Substitutions in a nanobody directed at a Bacteroidota OmpH family protein

The target was an OmpH family outer membrane protein from Bacteroidota, possibly a single domain of it.

Target sequence: MKKFFLAAIGLSMLASCQQPAAVENTEKGIRLAYVRIESLQSQYNYFQELVGELQAEEEKIVVELQRRQQELQTNIELYQQEAPKMTARQREANEADLRRVQQNYLQVEQAAQGQMMQRQNDLTVMMREDMNSAIETLKEELNLDFILLYEEGGQIIYANDEYDITERMVRMLNENRENPSEEEATEATEEAADSAVVE

Starting nanobody, numbered sequentially along the chain: QVQLQESGGGLVQPGGSLRLSCIASGRIYDNYNMGWFRQVPGKERTFVSGIFWSSGSTYYVNSVKGRFTISRDRAKNTVYLQMNSLKPEDTAVYYCAAFDQKLYQFYWGQGTQVTVSS

Predicted starting complex, target first:
């Protein structure tokens, strides 16, 4: 699920692609850049949209679990009111049923929480894949040897602002969603068909 | 910012047991979910078990319930996964994970190999 980046615009980008195949020497030393991961995530519109959708689904799951918990609590309270009038055999049967319902609730709760954490991971994998696609473009455009991840409290204690490519990467990520690559446009057949009709 | 290091993987026969440990260096905040994922080569990582750092509430994928137990020791900044009744399908690289619910960011260990075969 790799995404290609569209060259935003640029008559000069075609000229850049005509350079010889020879590998450029290290005559100028190692070329570095860094990206502020928290700033990147907060400014990437598509990522933020997906976070919002996941949070909305998390809210729906919480509501459903609360409903099931309330039903279980109601059944427990009804049993407690009726238990003094029951035989020992009746109490034993009712308590077994309540334990079965409680175990069922716990299974549903645990499955929902596990599914949520899996989906949170899937979202961060998509983000990483989008970043990797942008990096493939940026490393060629800027002739970079290394791109470092900056996070507060991480291993980078100081970095000059001139090496910070976060805003450029944010623009590329957001533009890629506005101008999808040929592969993404082809896979979005219905959108391509709509565009052909307009044209 | 939290750094995670797993240990305890190895080779075991079906029905055997292993205990994985995950030691964190750096701050584990109360809003973190800690847990374990596993990955078979060529496939994506999948959730195994989790624990809320603050409350200690635990949760599991269905395929490991009753066999695996996650726990934590807040004083040692450590998460454990006790794996009992191991099956060949449990063979994978096991990753410790920390999820920051405020920043929506995962931190991962380097993984520890678990192999279940006769």
């Amino acid at each position: 699920m790799k995404k290609f980046f569209l060259a935003a615009i640029g008559l000069s980008m075609l000229a850049s692609c005509q350079q010889p195949a020879a590998v450029e020497n290290t005559e100028k030393g190692i070329r570095l850049a860094y990206v502020r991961i928290e700033s990147l995530q907060s400014q990437y519109n598509y990522f933020q949209e997906l976070v919002g959708e996941l949070q909305a689904e998390e809210e729906k799951i919480v509501v459903e679990l609360q409903r099931r918990q309330q039903e279980l609590q109601t059944n427990i309270e009804l049993y407690q009111q009726e238990a003094p009038k029951m035989t020992a055999r009746q109490r034993e049967a009712n308590e077994a049923d309540l334990r079965r319902v409680q175990q069922n609730y716990l299974q549903v709760e645990q499955a929902a929480q596990g599914q949520m954490m899996q989906r949170q991971n899937d979202l961060t994998v998509m983000m990483r894949e989008d970043m990797n696609s942008a990096i493939e473009t940026l490393k060629e455009e800027l002739n970079l040897d290394f791109i470092l991840l900056y996070e507060e409290g991480g291993q980078i204690i100081y970095a000059n602002d001139e090496y910070d490519i976060t805003e450029r990467m944010v623009r590329m990520l957001n533009e890629n969603r506005e101008n999808p690559s040929e592969e993404e446009a082809t896979e979005a057949t219905e959108e391509a068909a709509d565009s052909a009709v307009v044209e | 910012q939290v750094q995670l290091q797993e240990s305890g993987g190895g080779l075991v026969q079906p029905g055997g047991s292993l205990r994985l440990s995950c030691i964190a260096s750096g701050r584990i905040y109360d809003n973190y979910n800690m847990g374990w994922f596993r990955q078979v080569p060529g496939k994506e990582r999948t959730f195994v078990s989790g624990i809320f750092w603050s409350s200690g509430s635990t949760y599991y994928v269905n395929s490991v319930k009753g066999r695996f137990t996650i726990s934590r020791d807040r004083a040692k900044n450590t998460v454990y996964l006790q794996m009992n009744s191991l099956k060949p399908e449990d063979t994978a690289v096991y990753y410790c994970a920390a999820f920051d619910q405020k920043l929506y960011q995962f931190y991962w260990g380097q993984g520890t190999q678990v192999t279940v075969s006769s």

All structures and outcomes described here came from computational predictions, and no affinity was measured.

1. The starting nanobody served as the template, and the first candidate altered it by F99Y. In the binder's CDR3, F99 had packed against Q120 on a target helix. The predicted grip on the target was loosened. No reliable binding pose emerged, so new contacts could not be assigned. Tyrosine adds only a hydroxyl, which suggested little tolerance for extra length or polarity here.

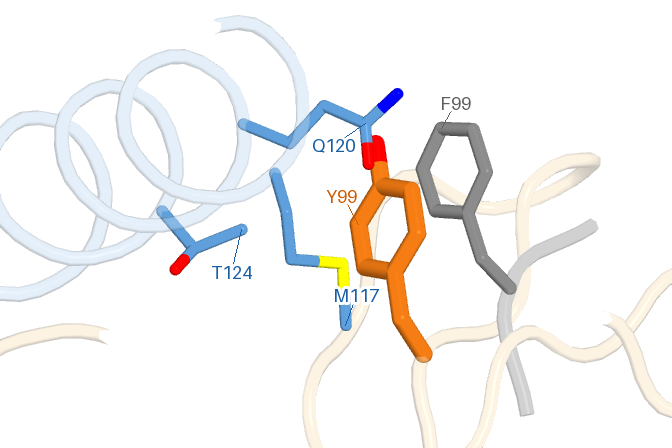
F99Y near target M117, Q120 and T124, with the old side chain gray, the new one orange and target residues blue. Dashes in these pictures mark polar contacts in a single prediction; the text goes by what most predictions agree on, which may be fewer bonds.

2. Q101R and Q105L were combined in CDR3. Q101 had no steady partner, while Q105 grazed target I37, Q41 and E151. In silico, the pair lowered affinity. The complex could not be modelled with confidence, and the loss could not be assigned to either the added charge or the added hydrophobic group.

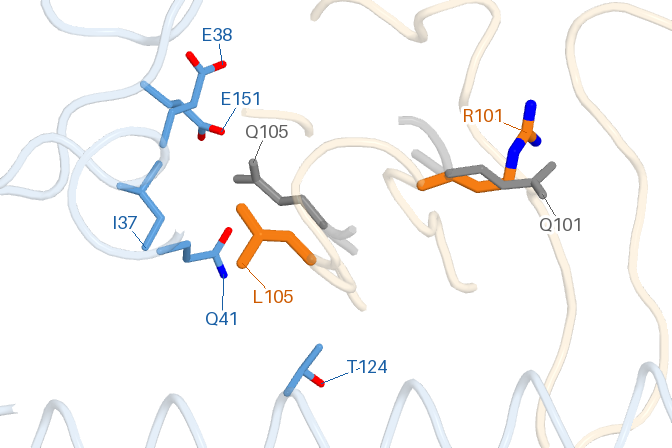
Q101R and Q105L with target I37, E38, Q41, T124 and E151.

3. F99K replaced the ring lying against target Q120 with a flexible, positively charged chain. Applied to the template, it was predicted to be detrimental to binding. The candidate had no dependable pose. Lysine probably could not reproduce the flat, nonpolar packing surface of phenylalanine.

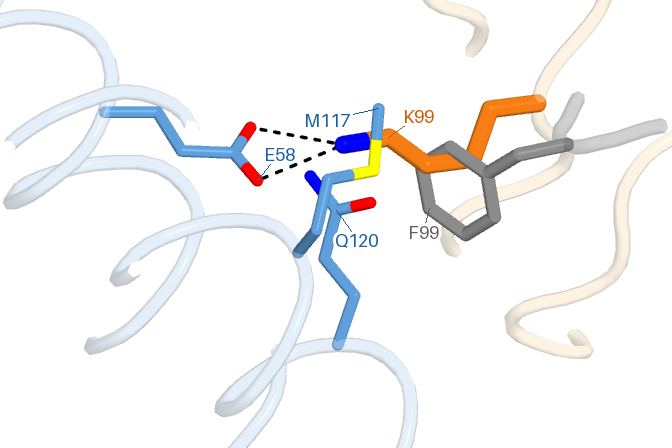
F99K with target E58, M117 and Q120.

4. The next substitution was F106R, at a CDR3 residue that packed on target M117, Q120, N121 and T124. Predicted affinity worsened, and the binder's placement became uncertain. These four residues form a neutral patch over successive helical turns, which plausibly offered an arginine little compensation for burying its charge.

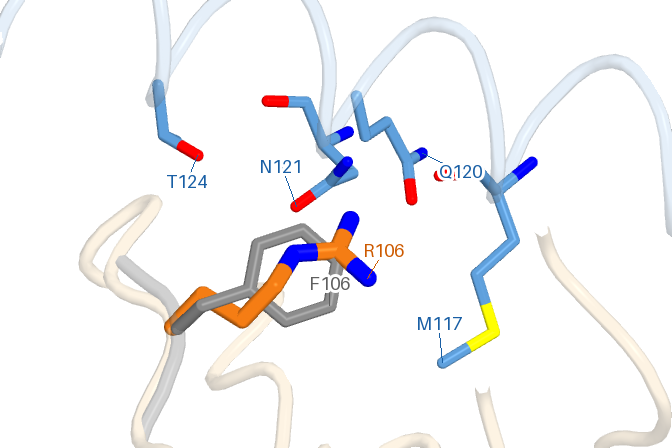
F106R overlaid on the template's pose, with target M117, Q120, N121 and T124.

5. Y59T shortened a CDR2 side chain that lay across target Q110, Q113, G114 and M117. With it in place, the binder was predicted to underperform the template. No convincing complex was obtained. Glycine leaves an open spot on a helix that a ring can cover, and threonine was probably too short to do so.

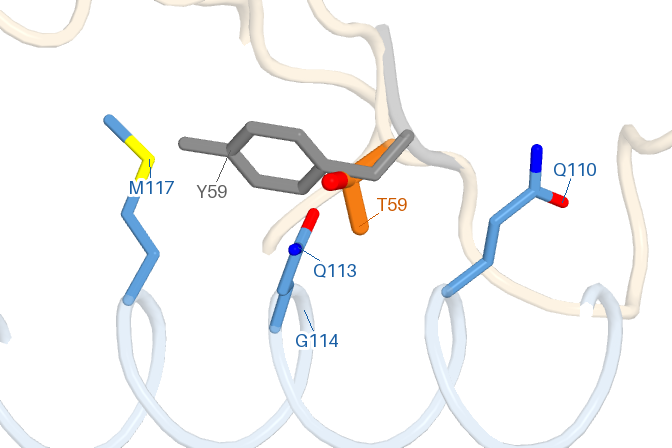
Y59T overlaid on the template's pose, with target Q110, Q113, G114 and M117.

6. The binder was altered by Y59W and F106W, enlarging the ring over target G114 and the ring beside target N121, both of which touched M117. Its modelled grip was loosened, and the pose was unresolved. The bulkier indoles may have crowded the helix, although either one could have been responsible.

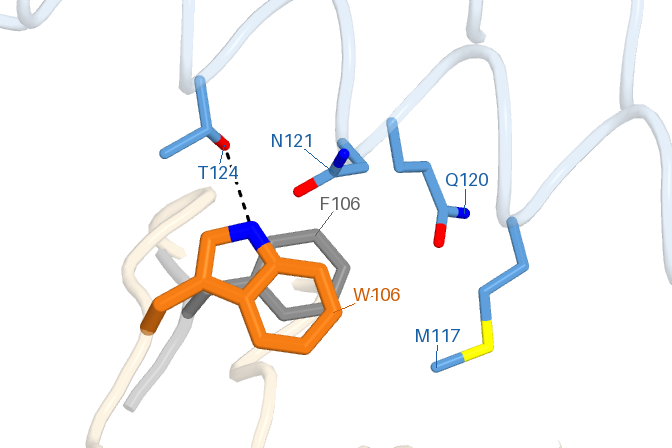
F106W, one of the candidate's two substitutions, with target M117, Q120, N121 and T124.

7. F106L put a smaller hydrophobic residue in place of the ring on target M117, Q120, N121 and T124. The calculations indicated lower affinity, with no trustworthy pose. Hydrophobicity alone seemed insufficient, perhaps because a branched side chain covers this patch less fully than a flat ring.

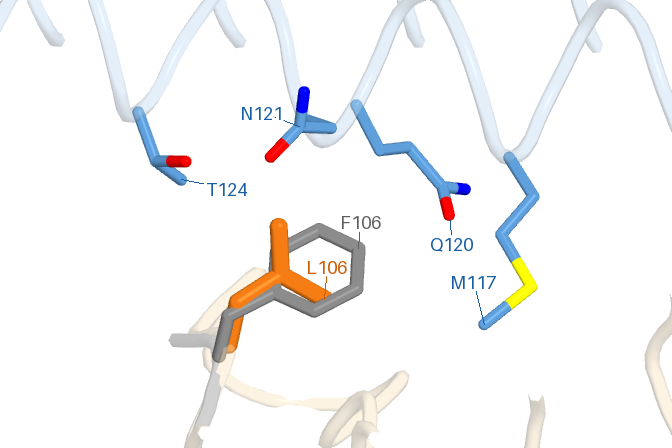
F106L overlaid on the template's pose, with target M117, Q120, N121 and T124.

8. Y104L changed a CDR3 residue that packed on target V51 and Q55 and hydrogen-bonded to E58. The substitution was predicted to harm binding. No new contacts could be established. Leucine has neither the reach nor the hydroxyl of tyrosine, and either loss could have mattered on this partly polar surface.

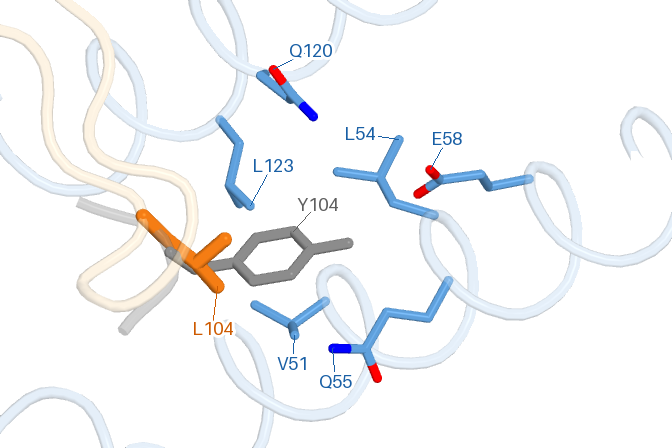
Y104L with target V51, L54, Q55, E58, Q120 and L123.

9. T58V and F106A were introduced together. Binder T58, in CDR2, only brushed target Q110, whereas F106 rested on the patch from M117 to T124. Computed affinity worsened, and no pose was well supported. Removing the ring was the likelier cause, given the other results at 106, but T58V was not examined alone.

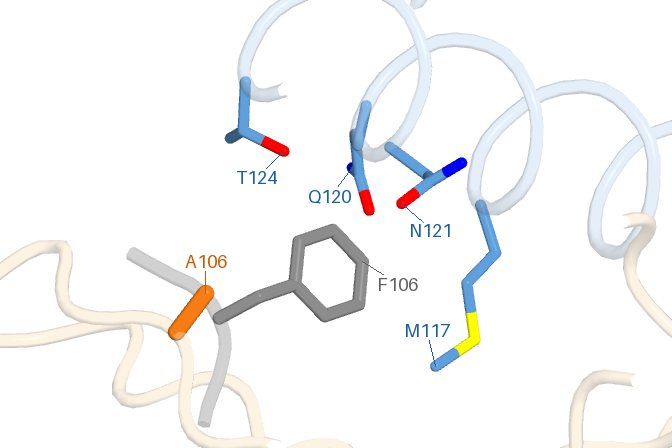
F106A overlaid on the template's pose, with target M117, Q120, N121 and T124.

10. F106Y added a hydroxyl to the ring that contacted target M117, Q120, N121 and T124. This candidate appeared in the models to bind less well than the template. Its placement was unreliable. Aromatic character was apparently not enough, possibly because the hydroxyl lacked room or a hydrogen-bonding partner.

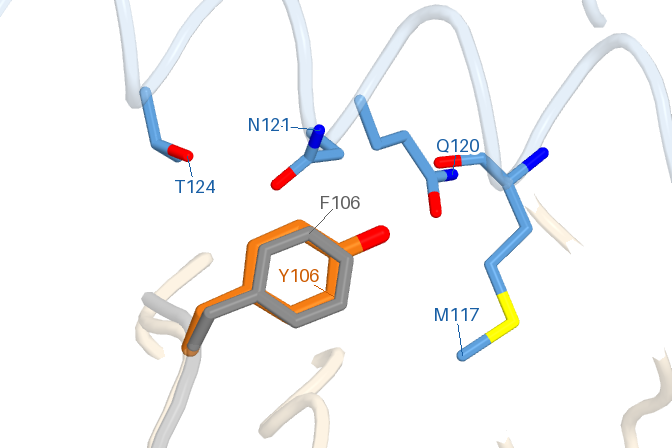
F106Y overlaid on the template's pose, with target M117, Q120, N121 and T124.

11. The binder was altered by F99S, exchanging the ring at target Q120 for a small polar group. Its predicted hold weakened, and no firm pose was found. Together with the tyrosine and lysine results, this suggested that F99 mattered more than its limited contact implied, perhaps by also supporting CDR3.

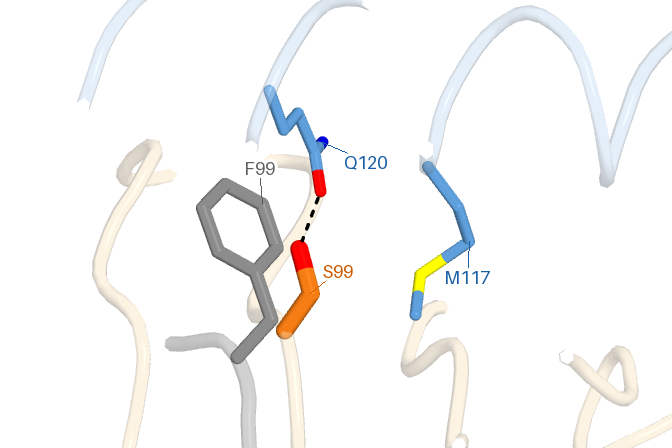
F99S with target M117 and Q120.

12. Q105Y and F106L placed a ring where glutamine had skimmed target I37, Q41 and E151, and removed the neighboring ring from the M117 to T124 patch. In silico, affinity fell, and the binding geometry was uncertain. F106L had already been unfavorable alone, so the result showed only that Q105Y did not rescue it.

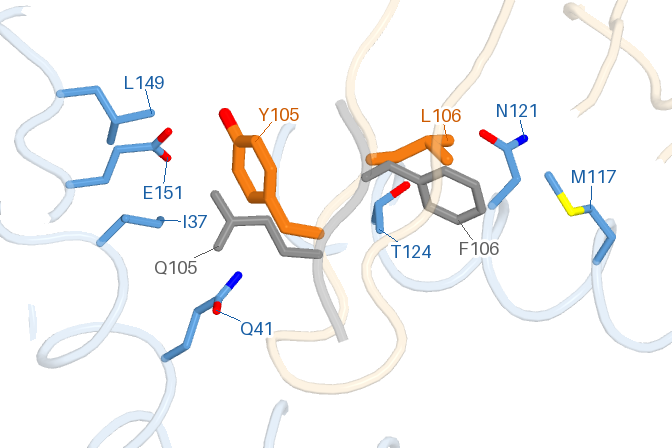
Q105Y and F106L with target I37, Q41, M117, N121, T124, L149 and E151.

13. N33K in CDR1 was paired with Q105L in CDR3. N33 had made only slight contact with target M117, as had Q105 with target I37, Q41 and E151. The pair was predicted to be strongly beneficial for binding, and this candidate became the template. K33 formed a salt bridge with target E58, packed on M117 and hydrogen-bonded to Q120, while L105 packed on target I37 and Q41. Elsewhere, binder Y104 gained a hydrogen bond to target Q120, and framework F37 lost its packing on target Q118.

Lysine seemed well suited to the site, since its hydrocarbon stem could lie along methionine while its charged tip reached glutamate. Leucine offered a nonpolar partner for isoleucine. Neither substitution was isolated, so the credit could not be divided, but the Q105L present in candidate 2 was evidently compatible with a good predicted interface.

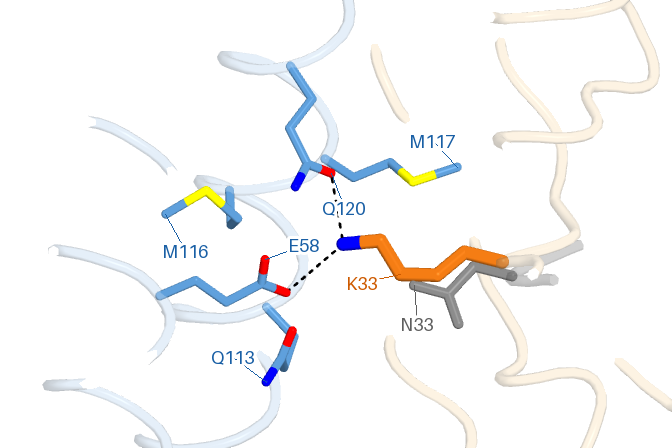
N33K with target E58, Q113, M116, M117 and Q120.

14. F99V was made in the template carrying K33 and L105, where F99 still packed on target Q120. Predicted affinity worsened sharply, and no credible pose remained. Valine kept the position nonpolar but was much smaller, so all the replacements tried here pointed to a need for the particular shape of phenylalanine.

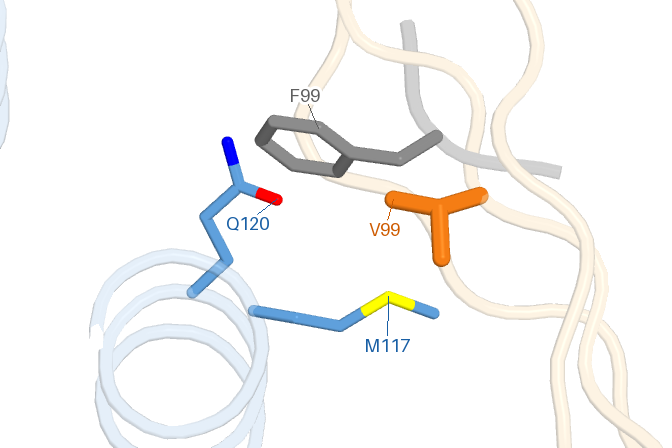
F99V with target M117 and Q120.

15. F106Y was tried on the same template, in which F106 retained its contacts with target M117, Q120, N121 and T124. With tyrosine in place, the binder was predicted to fall far below the template. The pose was again indeterminate. The added contacts elsewhere apparently did not make the hydroxyl acceptable.

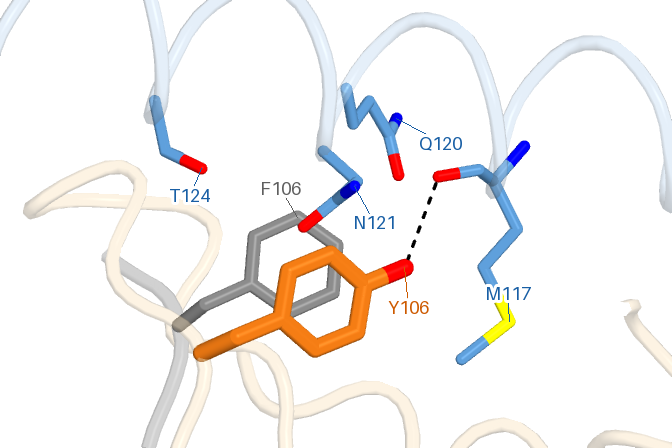
F106Y with target M117, Q120, N121 and T124.

16. The binder was altered by L103N, at a CDR3 position that lightly touched target E38 and Q41. Its predicted grip was tightened, and the substitution was carried forward. N103 packed on E38, and a hydrogen bond involving the backbone linked it to Q41. A small amide probably suited these polar neighbors better than leucine did, and may have let the loop settle closer.

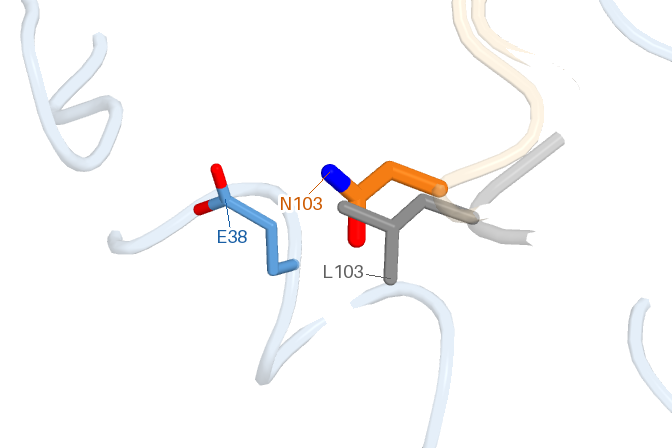
L103N with target E38.

17. Y104D and F106L replaced two CDR3 rings. In this template, Y104 packed on the target's F47, V51, Q120 and L123 and hydrogen-bonded to Q120, while F106 occupied its usual patch. In silico, the pair greatly lowered affinity, leaving no dependable pose. Aspartate would be a poor match for those largely hydrophobic partners, but its effect could not be separated from that of F106L.

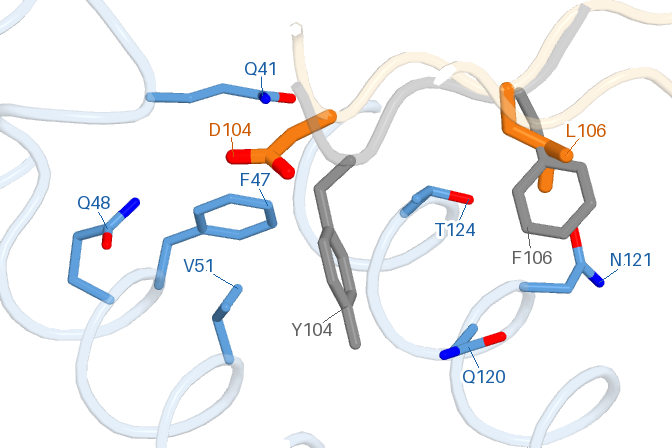
Y104D and F106L overlaid on the template's pose, with target Q41, F47, Q48, V51, Q120, N121 and T124.

18. Q101R was applied alone to the template carrying K33, N103 and L105, in which Q101 just reached target E58. It was predicted to benefit binding and was retained. R101 formed a salt bridge with E58, and binder Y104 regained packing on target Q55. The longer, positive side chain probably turned a marginal contact into a useful one. Since Q101R had also been part of candidate 2, its value may have depended on the arrangement established by the intervening substitutions.

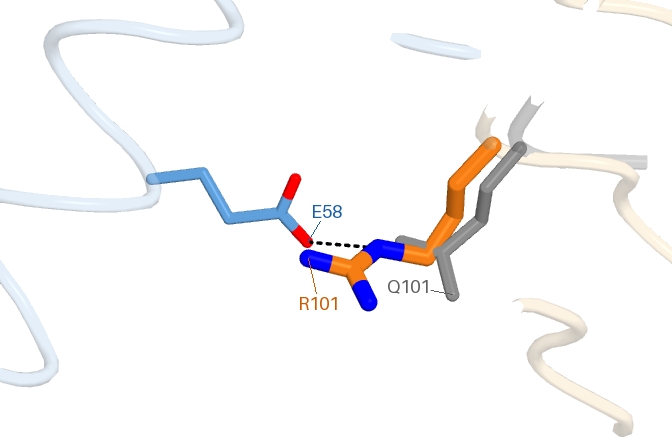
Q101R with target E58.

Candidate 18 was the best design overall. It carried N33K, Q101R, L103N and Q105L, had a confidently modelled interface, and was predicted to bind far better than the starting nanobody.

Final sequence: QVQLQESGGGLVQPGGSLRLSCIASGRIYDNYKMGWFRQVPGKERTFVSGIFWSSGSTYYVNSVKGRFTISRDRAKNTVYLQMNSLKPEDTAVYYCAAFDRKNYLFYWGQGTQVTVSS

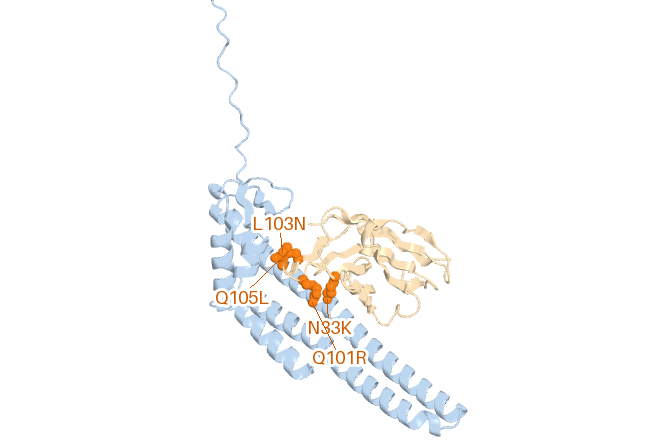
The final complex, with the target pale blue, the binder pale orange and side chains that differ from the start as orange spheres.

The predictions favored a binder that covered the target helix from Q110 to T124 with aromatic side chains. Phenylalanine was preferred at binder positions 99 and 106, and tyrosine at 59. Binder F37, F47 and W108 in the framework and F52 in CDR2 also packed on this helix, although they were never varied. Tyrosine was favored at 104, where it bridged to target F47, V51, L54 and Q55 while hydrogen-bonding to Q120.

Around this core, the models favored positive side chains at binder positions 33 and 101, both paired with target E58. They also favored a small polar residue at 103, near target Q41, and, in combination with K33, leucine at 105 against target I37. All the predicted gains came from positions that had barely been in contact.

The changes to avoid, according to these predictions, were replacements of the established rings. Every candidate that changed position 59, 99, 104 or 106 fared worse, even when the difference was a single added hydroxyl at 99 or 106.